Student: We have two sequences to work from, and residues are numbered along each.
Target, ribosome-binding factor A from an unclassified Helicobacter: MNIKILKTQSILQEALQEALYMLDDTRLNTLNITRVKCSNGKEFAKVYLDPAPIQKEKKEAILKMLKKANNTIRQYLQTSLSWYKTPQLSYEFDNSLENINKLESIFKQIKQKQENKGENRNKK
Starting binder, an 89-residue minibinder: SNPAIQRMIRNYRQLARRLRRVARRFGLGREGERFARFVAEQVAVLRRVDEEVEDEEEIERALRRVRRRVRRAAKALWRLIQRAARARQ

Predicted starting complex, target first:
């Protein structure tokens, strides 16, 4: 595990979130970044977005709009971070959070079923 | 406490720290400090909403207002920073 890359990813996540907040488009300026993966040379970074508040059919349009706004976002990084170069950015929705939320919902349903039946002796 | 409010507070404090630092780098120290004080005022509003307001519609209206104010102020400072940065290029 490289401490430099972890710090770089944390800095990028903060600055990218700031850049998103400053966009005029309300479909973009309300997005939340969950994590950033950056290549070792800072040449490429993948930006993961929280899918939970976003309707499935709107996700592709949002990714296209982010691509169109990419120059504005990179300009913010370049000026605010004072790095020699800023990474090329790609965006996708973070399915790992959705999977965790689905699992927690399932456990909540199991708990409610057990509480409604009292001492439930379900077959295994 | 409301997780959305706490997230906004963290993000706005982070934004204020960064833009103040960048503004100072480009000779806009006073403007950066003014922005940071404005953000601190908006954070105080968020804390009061989190502590005192129970009605969800009232909370959402307050968050939307704060979000709009901070974004407008940040963009105003950012435009000054961009002008200063281009002048040095």
């Amino acid at each position: 595990m490289n401490i430099k890359i972890l710090k770089t990813q944390s800095i990028l996540q903060e600055a990218l979130q700031e850049a998103l907040y400053m966009l005029d488009d309300t479909r973009l300026n309300t997005l939340n970044i969950t994590r950033v993966k950056c290549s070792n040379g800072k040449e490429f970074a993948k930006v993961y977005l929280d899918p939970a508040p976003i309707q499935k059919e709107k996700k592709e349009a949002i990714l296209k709009m982010l691509k169109k706004a990419n120059n504005t976002i990179r300009q913010y990084l370049q000026t605010s971070l004072s790095w020699y170069k800023t990474p090329q950015l790609s965006y996708e929705f973070d399915n790992s959070l959705e999977n965790i939320n689905k699992l927690e919902s399932i456990f909540k349903q199991i708990k409610q079923k057990q509480e409604n039946k009292g001492e439930n002796r379900n077959k295994k | 406490s409301n997780p959305a409010i706490q997230r906004m507070i963290r993000n706005y404090r982070q934004l204020a720290r960064r833009l103040r630092r960048v503004a100072r780098r480009f000779g806009l120290g006073r403007e950066g400090e003014r922005f940071a004080r404005f953000v601190a005022e908006q954070v105080a509003v968020l804390r009061r909403v989190d502590e005192e307001v129970e009605d969800e519609e009232e909370i959402e209206r307050a968050l939307r207002r704060v979000r709009r104010r901070v974004r407008r102020a940040a963009k105003a400072l950012w435009r000054l920073i961009q002008r200063a940065a281009r002048a040095r290029q």
Where on the target does this binder sit?

Tutor: On two helical stretches and the loops beside them. One stretch carries target residues E14, E18, Y21 and M22, with D24 in the loop just after. The other carries Y76, T79 and S80, with S82 following. Target N32 lies in a loop at the edge. The binder covers this surface with helices 1 and 3. In helix 1, R18 forms salt bridges with target E14 and E18, R25 hydrogen-bonds around T79, S80 and S82, and L15, L19 and V22 lie between them. In helix 3, R71 and K75 pair with target D24, while W78 lies against M22, Y76 and T79.

Student: How far can we trust what follows?

Tutor: Both the structures and the outcomes here are computed; nothing has been measured in an assay. Whether any of these designs really binds is unknown.

Student: Start with R71 in binder helix 3, which lies near target Y21, M22 and D24. What does R71I do?

Tutor: R71I is predicted to impair binding, so the starting design remains the incumbent. R71 lies along target Y21 and M22 and forms a salt bridge with D24. Isoleucine could still offer a greasy surface to the first two, but it has no charge for D24, which is a likely reason for the loss. The model does not place this variant reliably, so its new contacts can't be read.

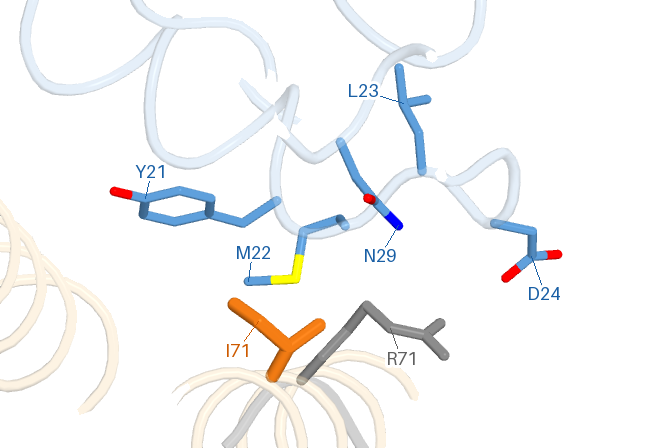
R71I on binder helix 3, with the old side chain in gray, the new one in orange and target residues Y21, M22, L23, D24 and N29 in blue. Throughout, dashed lines are the polar contacts of just the one model drawn; only those that persist from model to model count as bonds in the text.

Student: Now helix 1. L15 faces target E18. How does L15N fare?

Tutor: Predicted binding is far weaker, and the incumbent stands. L15 rests against E18, presumably through the carbon chain of that glutamate. Asparagine is shorter and polar, so it probably gives up nonpolar contact. With no dependable placement for the variant, that remains an inference.

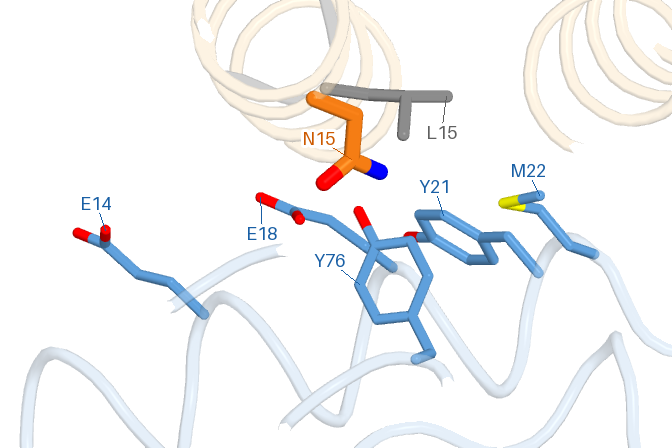
L15N on binder helix 1, laid onto the earlier design's pose, with target residues E14, E18, Y21, M22 and Y76.

Student: Further along helix 1, R25 sits by target T79, S80 and S82. What if it becomes leucine, R25L?

Tutor: That mutation is predicted to be severely damaging, and it is not carried forward. The arginine side chain hydrogen-bonds to the backbone of T79 and S80 and also to S82. Leucine can't form hydrogen bonds through its side chain, so those polar partners are probably left unsatisfied. The variant's own pose is too uncertain to show what replaces them.

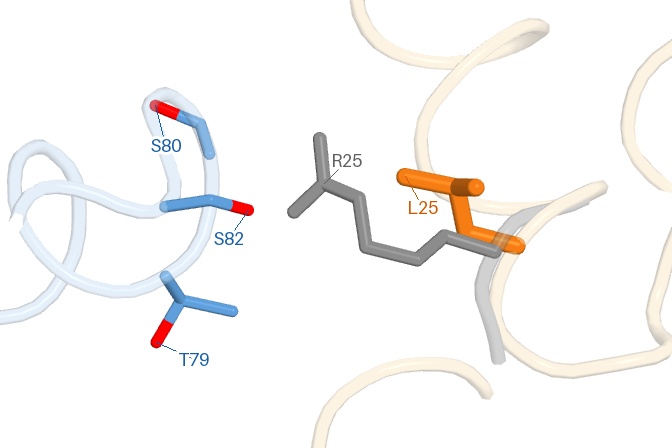
R25L on binder helix 1, beside target residues T79, S80 and S82.

Student: L19I looks much gentler: same helix, same atoms in a different arrangement, next to target Y76. Is it?

Tutor: Not by the predictions: L19I is a much poorer predicted binder, and the incumbent keeps its leucine. L19 lies against the ring of Y76. Isoleucine is equally greasy but branches closer to the backbone, so side-chain shape may matter here. The model gives no trustworthy placement for I19, so the contacts can't confirm that.

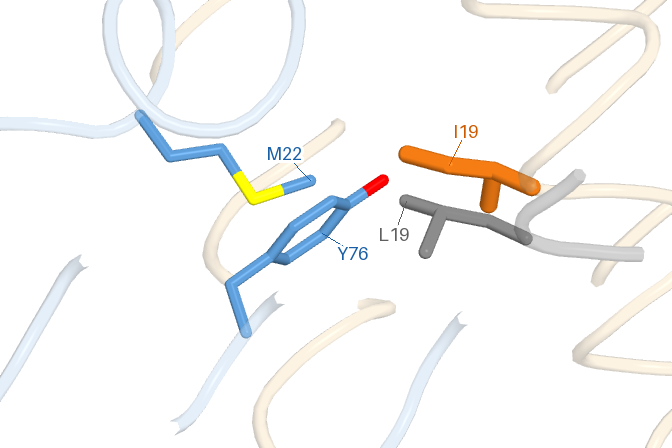
L19I on binder helix 1, with target residues M22 and Y76.

Student: Back to position 71, this time with a negative charge. What does R71D do?

Tutor: It is predicted to diminish binding greatly, more than R71I does against the same incumbent. The arginine's salt bridge is with target D24, an acid. Aspartate puts a second negative charge nearby, so repulsion probably replaces attraction. This variant also lacks a settled pose, and the incumbent is unchanged.

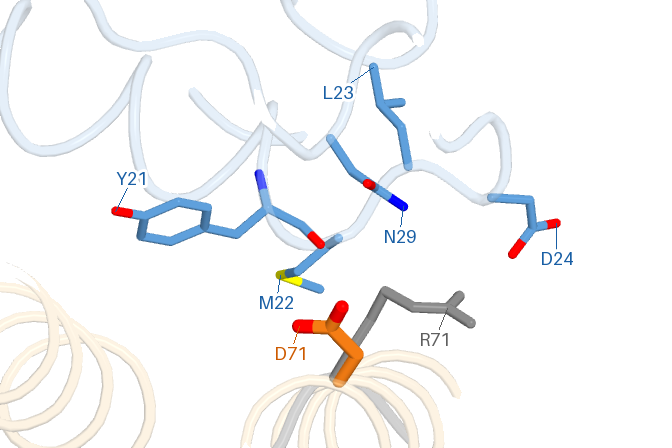
R71D on binder helix 3, laid onto the earlier design's pose, with target residues Y21, M22, L23, D24 and N29.

Student: V22 on helix 1 touches target S80. Does the larger side chain of V22L help?

Tutor: No, predicted binding is far weaker, and valine stays in the incumbent. V22 sits against S80, a small residue. Leucine is bulkier, and there may be little room for it. That is only a size argument, since the model doesn't fix where L22 would go.

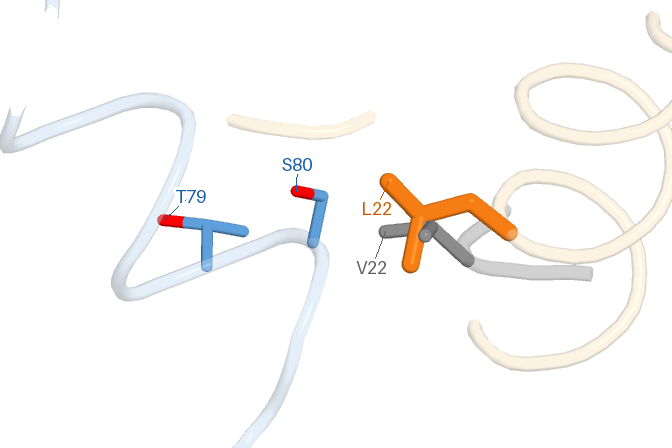
V22L on binder helix 1, with target residues T79 and S80.

Student: A85 is near the end of helix 3, close to target T79. What happens with A85K?

Tutor: A85K is predicted to boost binding by a large margin, and it becomes the new incumbent. Alanine makes only marginal contact with T79, whereas K85 hydrogen-bonds to it. The longer, polar side chain probably reaches a partner that alanine can't. Elsewhere, binder A74 now touches target M22, while R25 loses its hydrogen bond to the backbone of S80. The gain is therefore not purely local.

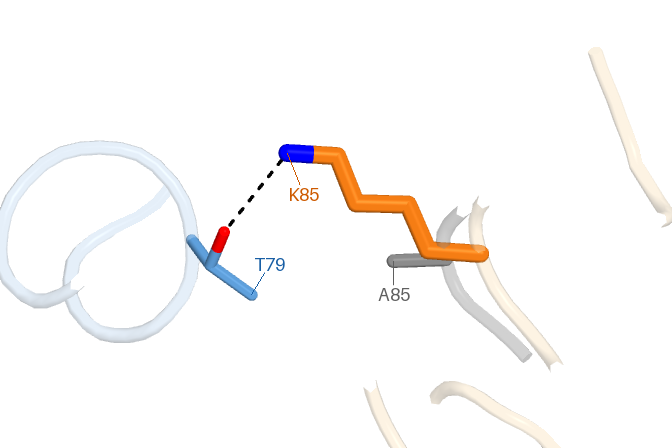
A85K on binder helix 3, reaching toward target residue T79.

Student: With A85K in place, what about R71L?

Tutor: It is predicted to impair binding badly, so the A85K design stays the incumbent. In that design's model, R71 is seen against M22, without the D24 salt bridge. L71 lies against target Y21 and N29 instead, so it does find neighbors. Even so, hydrogen bonds disappear elsewhere: R7 to N32, and Q14 to E18 and to the backbone of E14. The predictions have now turned down isoleucine, aspartate and leucine here, and all three lack arginine's positive charge, which would suit a site near D24.

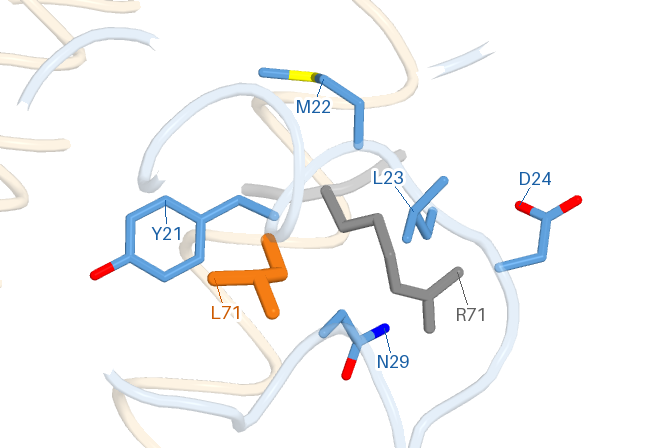
R71L on binder helix 3, with target residues Y21, M22, L23, D24 and N29.

Student: R25L removed all polar character. R25T keeps a hydroxyl, so does that rescue position 25?

Tutor: It doesn't. R25T is predicted to be strongly damaging, and R25 is retained. In the incumbent, the arginine hydrogen-bonds to S82 and to the backbone of T79. T25 keeps no lasting contact with the target. Threonine is polar but much shorter, so it probably can't span the gap. Together with R25L, this suggests the position needs both reach and hydrogen-bonding ability.

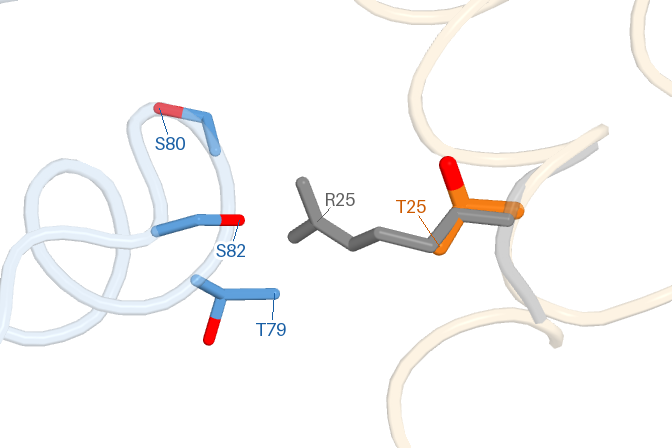
R25T on binder helix 1, beside target residues T79, S80 and S82.

Student: Position 15 again, now with a nonpolar replacement. How does L15M do against the incumbent?

Tutor: Predicted binding is stronger, a plain gain, and L15M joins A85K in the new incumbent. The contacts don't explain it well. Both L15 and M15 rest against target E18, and the model even loses Q14's hydrogen bonds to E18 and the backbone of E14, along with R18's contact with Y76. One possible reason is that methionine's long, flexible, nonpolar chain fits this surface more easily than leucine does. That also agrees with the poor result for the short, polar asparagine.

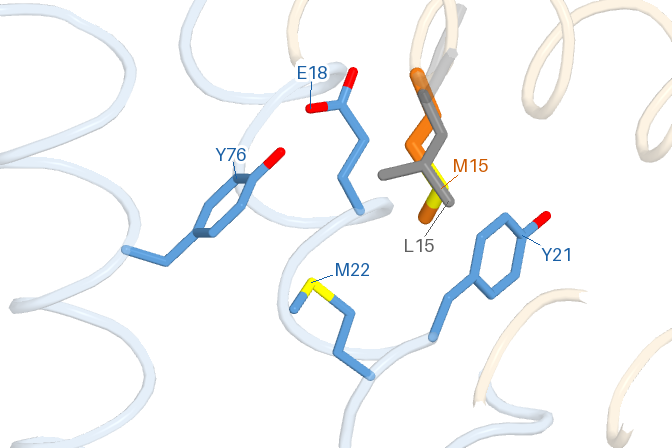
L15M on binder helix 1, with target residues E18, Y21, M22 and Y76.

Student: If methionine is of interest, consider I81M in helix 3, near target T79. What changes?

Tutor: Very little: I81M is predicted to be tolerated, with binding about the same. Without a gain, it isn't carried forward. Both side chains only graze T79, so the position probably matters little to the interface. Other contacts do shift. R18 gains contact with A15 and hydrogen bonds to S80 but loses its salt bridge with E14, L19 leaves Y76, and K85 loses its hydrogen bond to T79. Those changes come with no clear net effect.

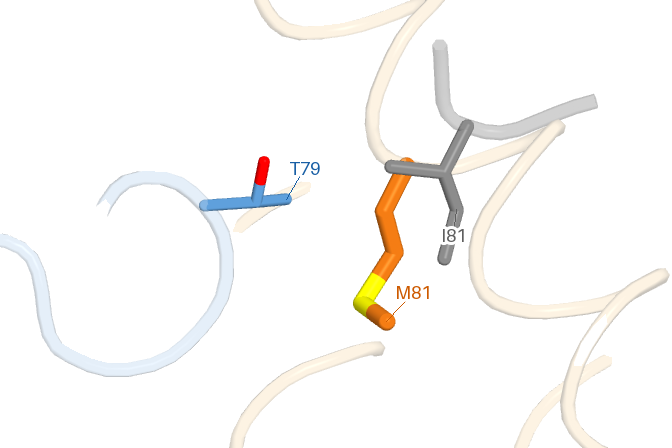
I81M on binder helix 3, with target residue T79.

Student: Q82 is next door, close to target Q75 and T79. Is a greasy residue, Q82L, an improvement?

Tutor: Q82L is a poorer predicted binder than the incumbent, which keeps Q82. The glutamine has only slight contact with Q75 and T79, and L82 actually settles more firmly against Q75. More contact doesn't bring a better prediction here. A likely reason is that a greasy side chain is a poor match for polar neighbors.

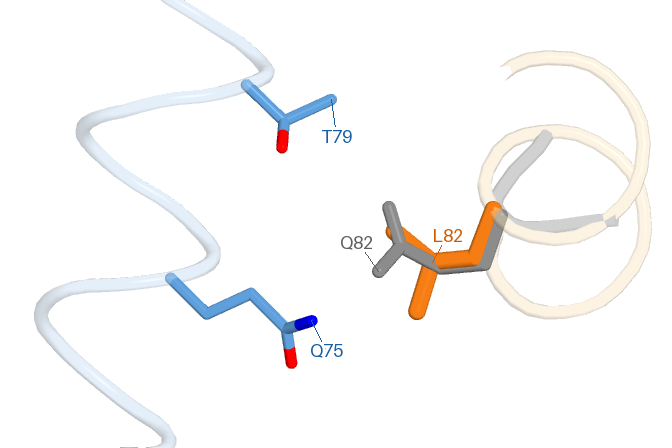
Q82L on binder helix 3, with target residues Q75 and T79.

Student: On helix 1, Y12 meets target Y21. Can isoleucine take over, as Y12I?

Tutor: The predictions say no: binding is expected to be far weaker, and Y12 remains. The contact list alone wouldn't tell you so. I12 still lies against Y21, Q14 gains hydrogen bonds to E18 and the backbone of E14, and R71 comes to touch Y21. The only listed loss is A74's contact with M22. Perhaps an aromatic ring suits Y21 better than an aliphatic chain does, but the contacts don't settle it.

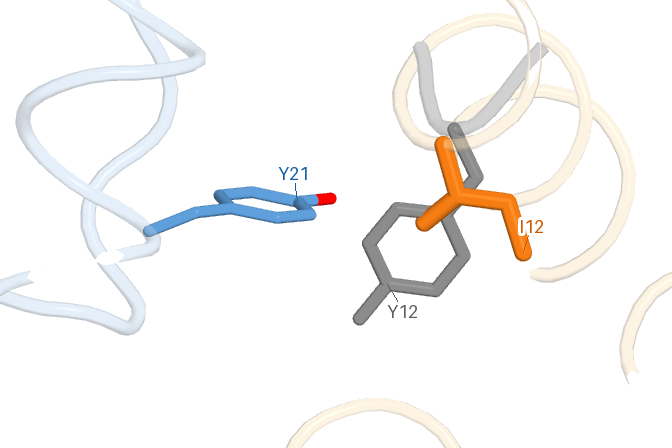
Y12I on binder helix 1, facing target residue Y21.

Student: R7 is near the start of helix 1, beside target N32. What does reversing its charge with R7E do?

Tutor: R7E is predicted to be highly damaging, and the incumbent is unchanged. R7 lies against N32, while E7 makes no stable contact with the target. Glutamate is shorter as well as oppositely charged, and either difference could contribute. This one variant can't separate them.

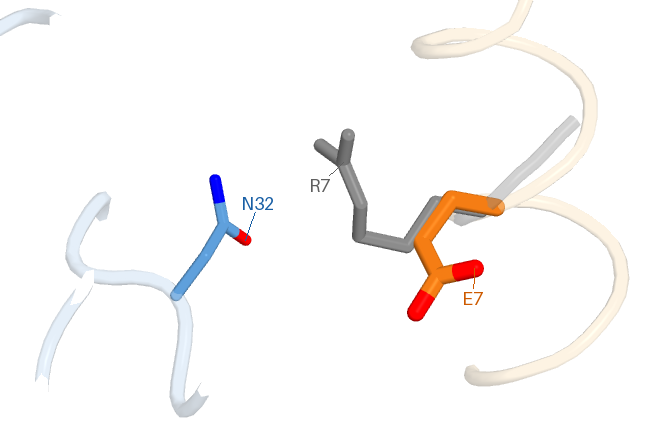
R7E on binder helix 1, with target residue N32.

Student: R18 sits between target E14 and E18. Methionine is also long, so could R18M hold the spot?

Tutor: Length doesn't appear to be enough, because predicted binding is much weaker. R18 stays. It forms salt bridges with both glutamates and also touches S80. Methionine has no charge to offer them, which probably accounts for much of the loss. The model finds no dependable pose for M18.

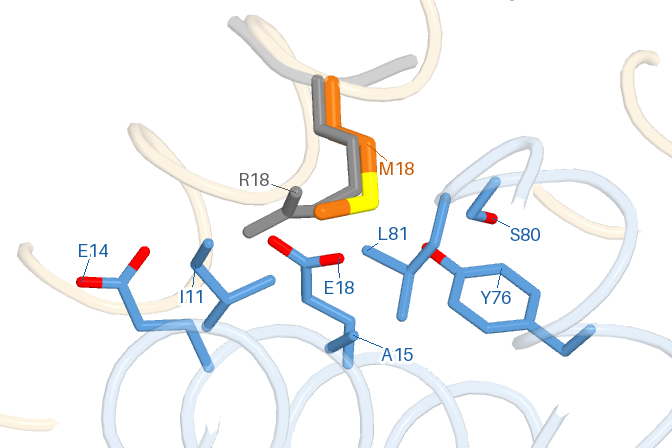
R18M on binder helix 1, with target residues I11, E14, A15, E18, Y76, S80 and L81.

Student: And R18P at the same position?

Tutor: It is also predicted to weaken binding greatly, and the incumbent holds. Proline removes the same charge that pairs with E14 and E18. It is also a poor fit inside a helix, so it may disturb helix 1 itself. Again, the variant's placement is too uncertain to read.

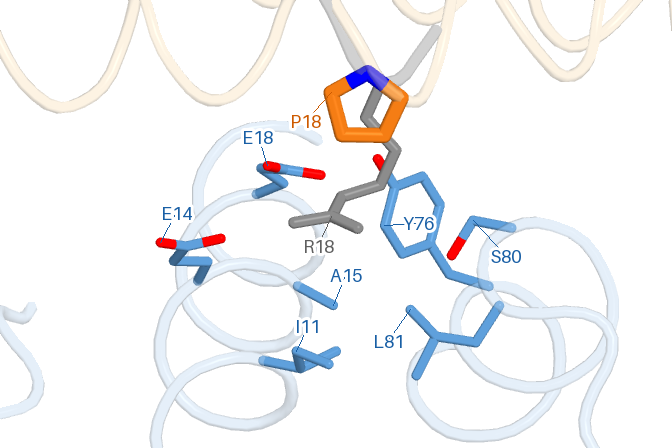
R18P on binder helix 1, laid onto the earlier design's pose, with target residues I11, E14, A15, E18, Y76, S80 and L81.

Student: So which design comes out on top?

Tutor: The one carrying L15M/A85K, which is predicted to bind far more strongly than the starting design.
Best design: SNPAIQRMIRNYRQMARRLRRVARRFGLGREGERFARFVAEQVAVLRRVDEEVEDEEEIERALRRVRRRVRRAAKALWRLIQRAKRARQ

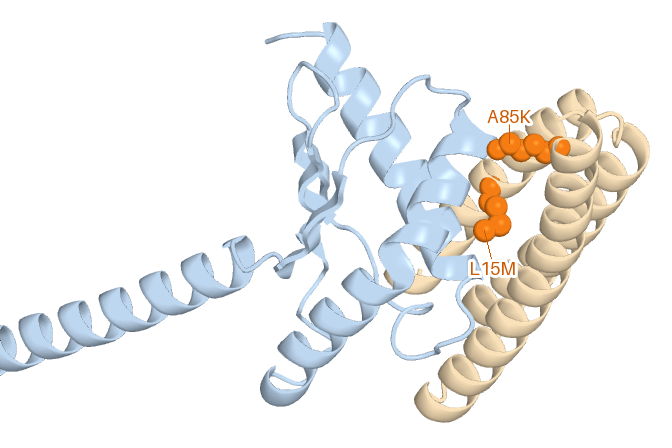
The whole final complex, with the target in pale blue, the binder in pale orange, and the changed side chains M15 and K85 as orange spheres.

Student: What, then, does this target want from a binder?

Tutor: The predictions favor positive charge opposite its acidic patches. Arginine at 18 faces E14 and E18, and neither methionine nor proline replaces it. Arginine at 71 lies near D24, where isoleucine, leucine and aspartate all do worse, so avoid losing or reversing that charge.

Around T79 and S82, they favor long side chains that can hydrogen-bond: arginine at 25, rather than leucine or threonine, and lysine at 85, rather than alanine. At 7, beside N32, arginine is preferred to glutamate.

Between these polar anchors, the nonpolar positions are particular about shape. Leucine at 19 suits Y76 better than isoleucine, and valine at 22 suits S80 better than leucine. At 15, against E18, methionine is favored over leucine, and asparagine is best avoided. Tyrosine at 12 is preferred to isoleucine against Y21, though the contacts don't show why.

At the margin, position 81 accepts isoleucine or methionine about equally, while 82 is better left as glutamine than made greasy. W78 touches M22, Y76 and T79, and K75 pairs with D24. Both look important in the final model, but neither was varied, so their value remains untested even by prediction.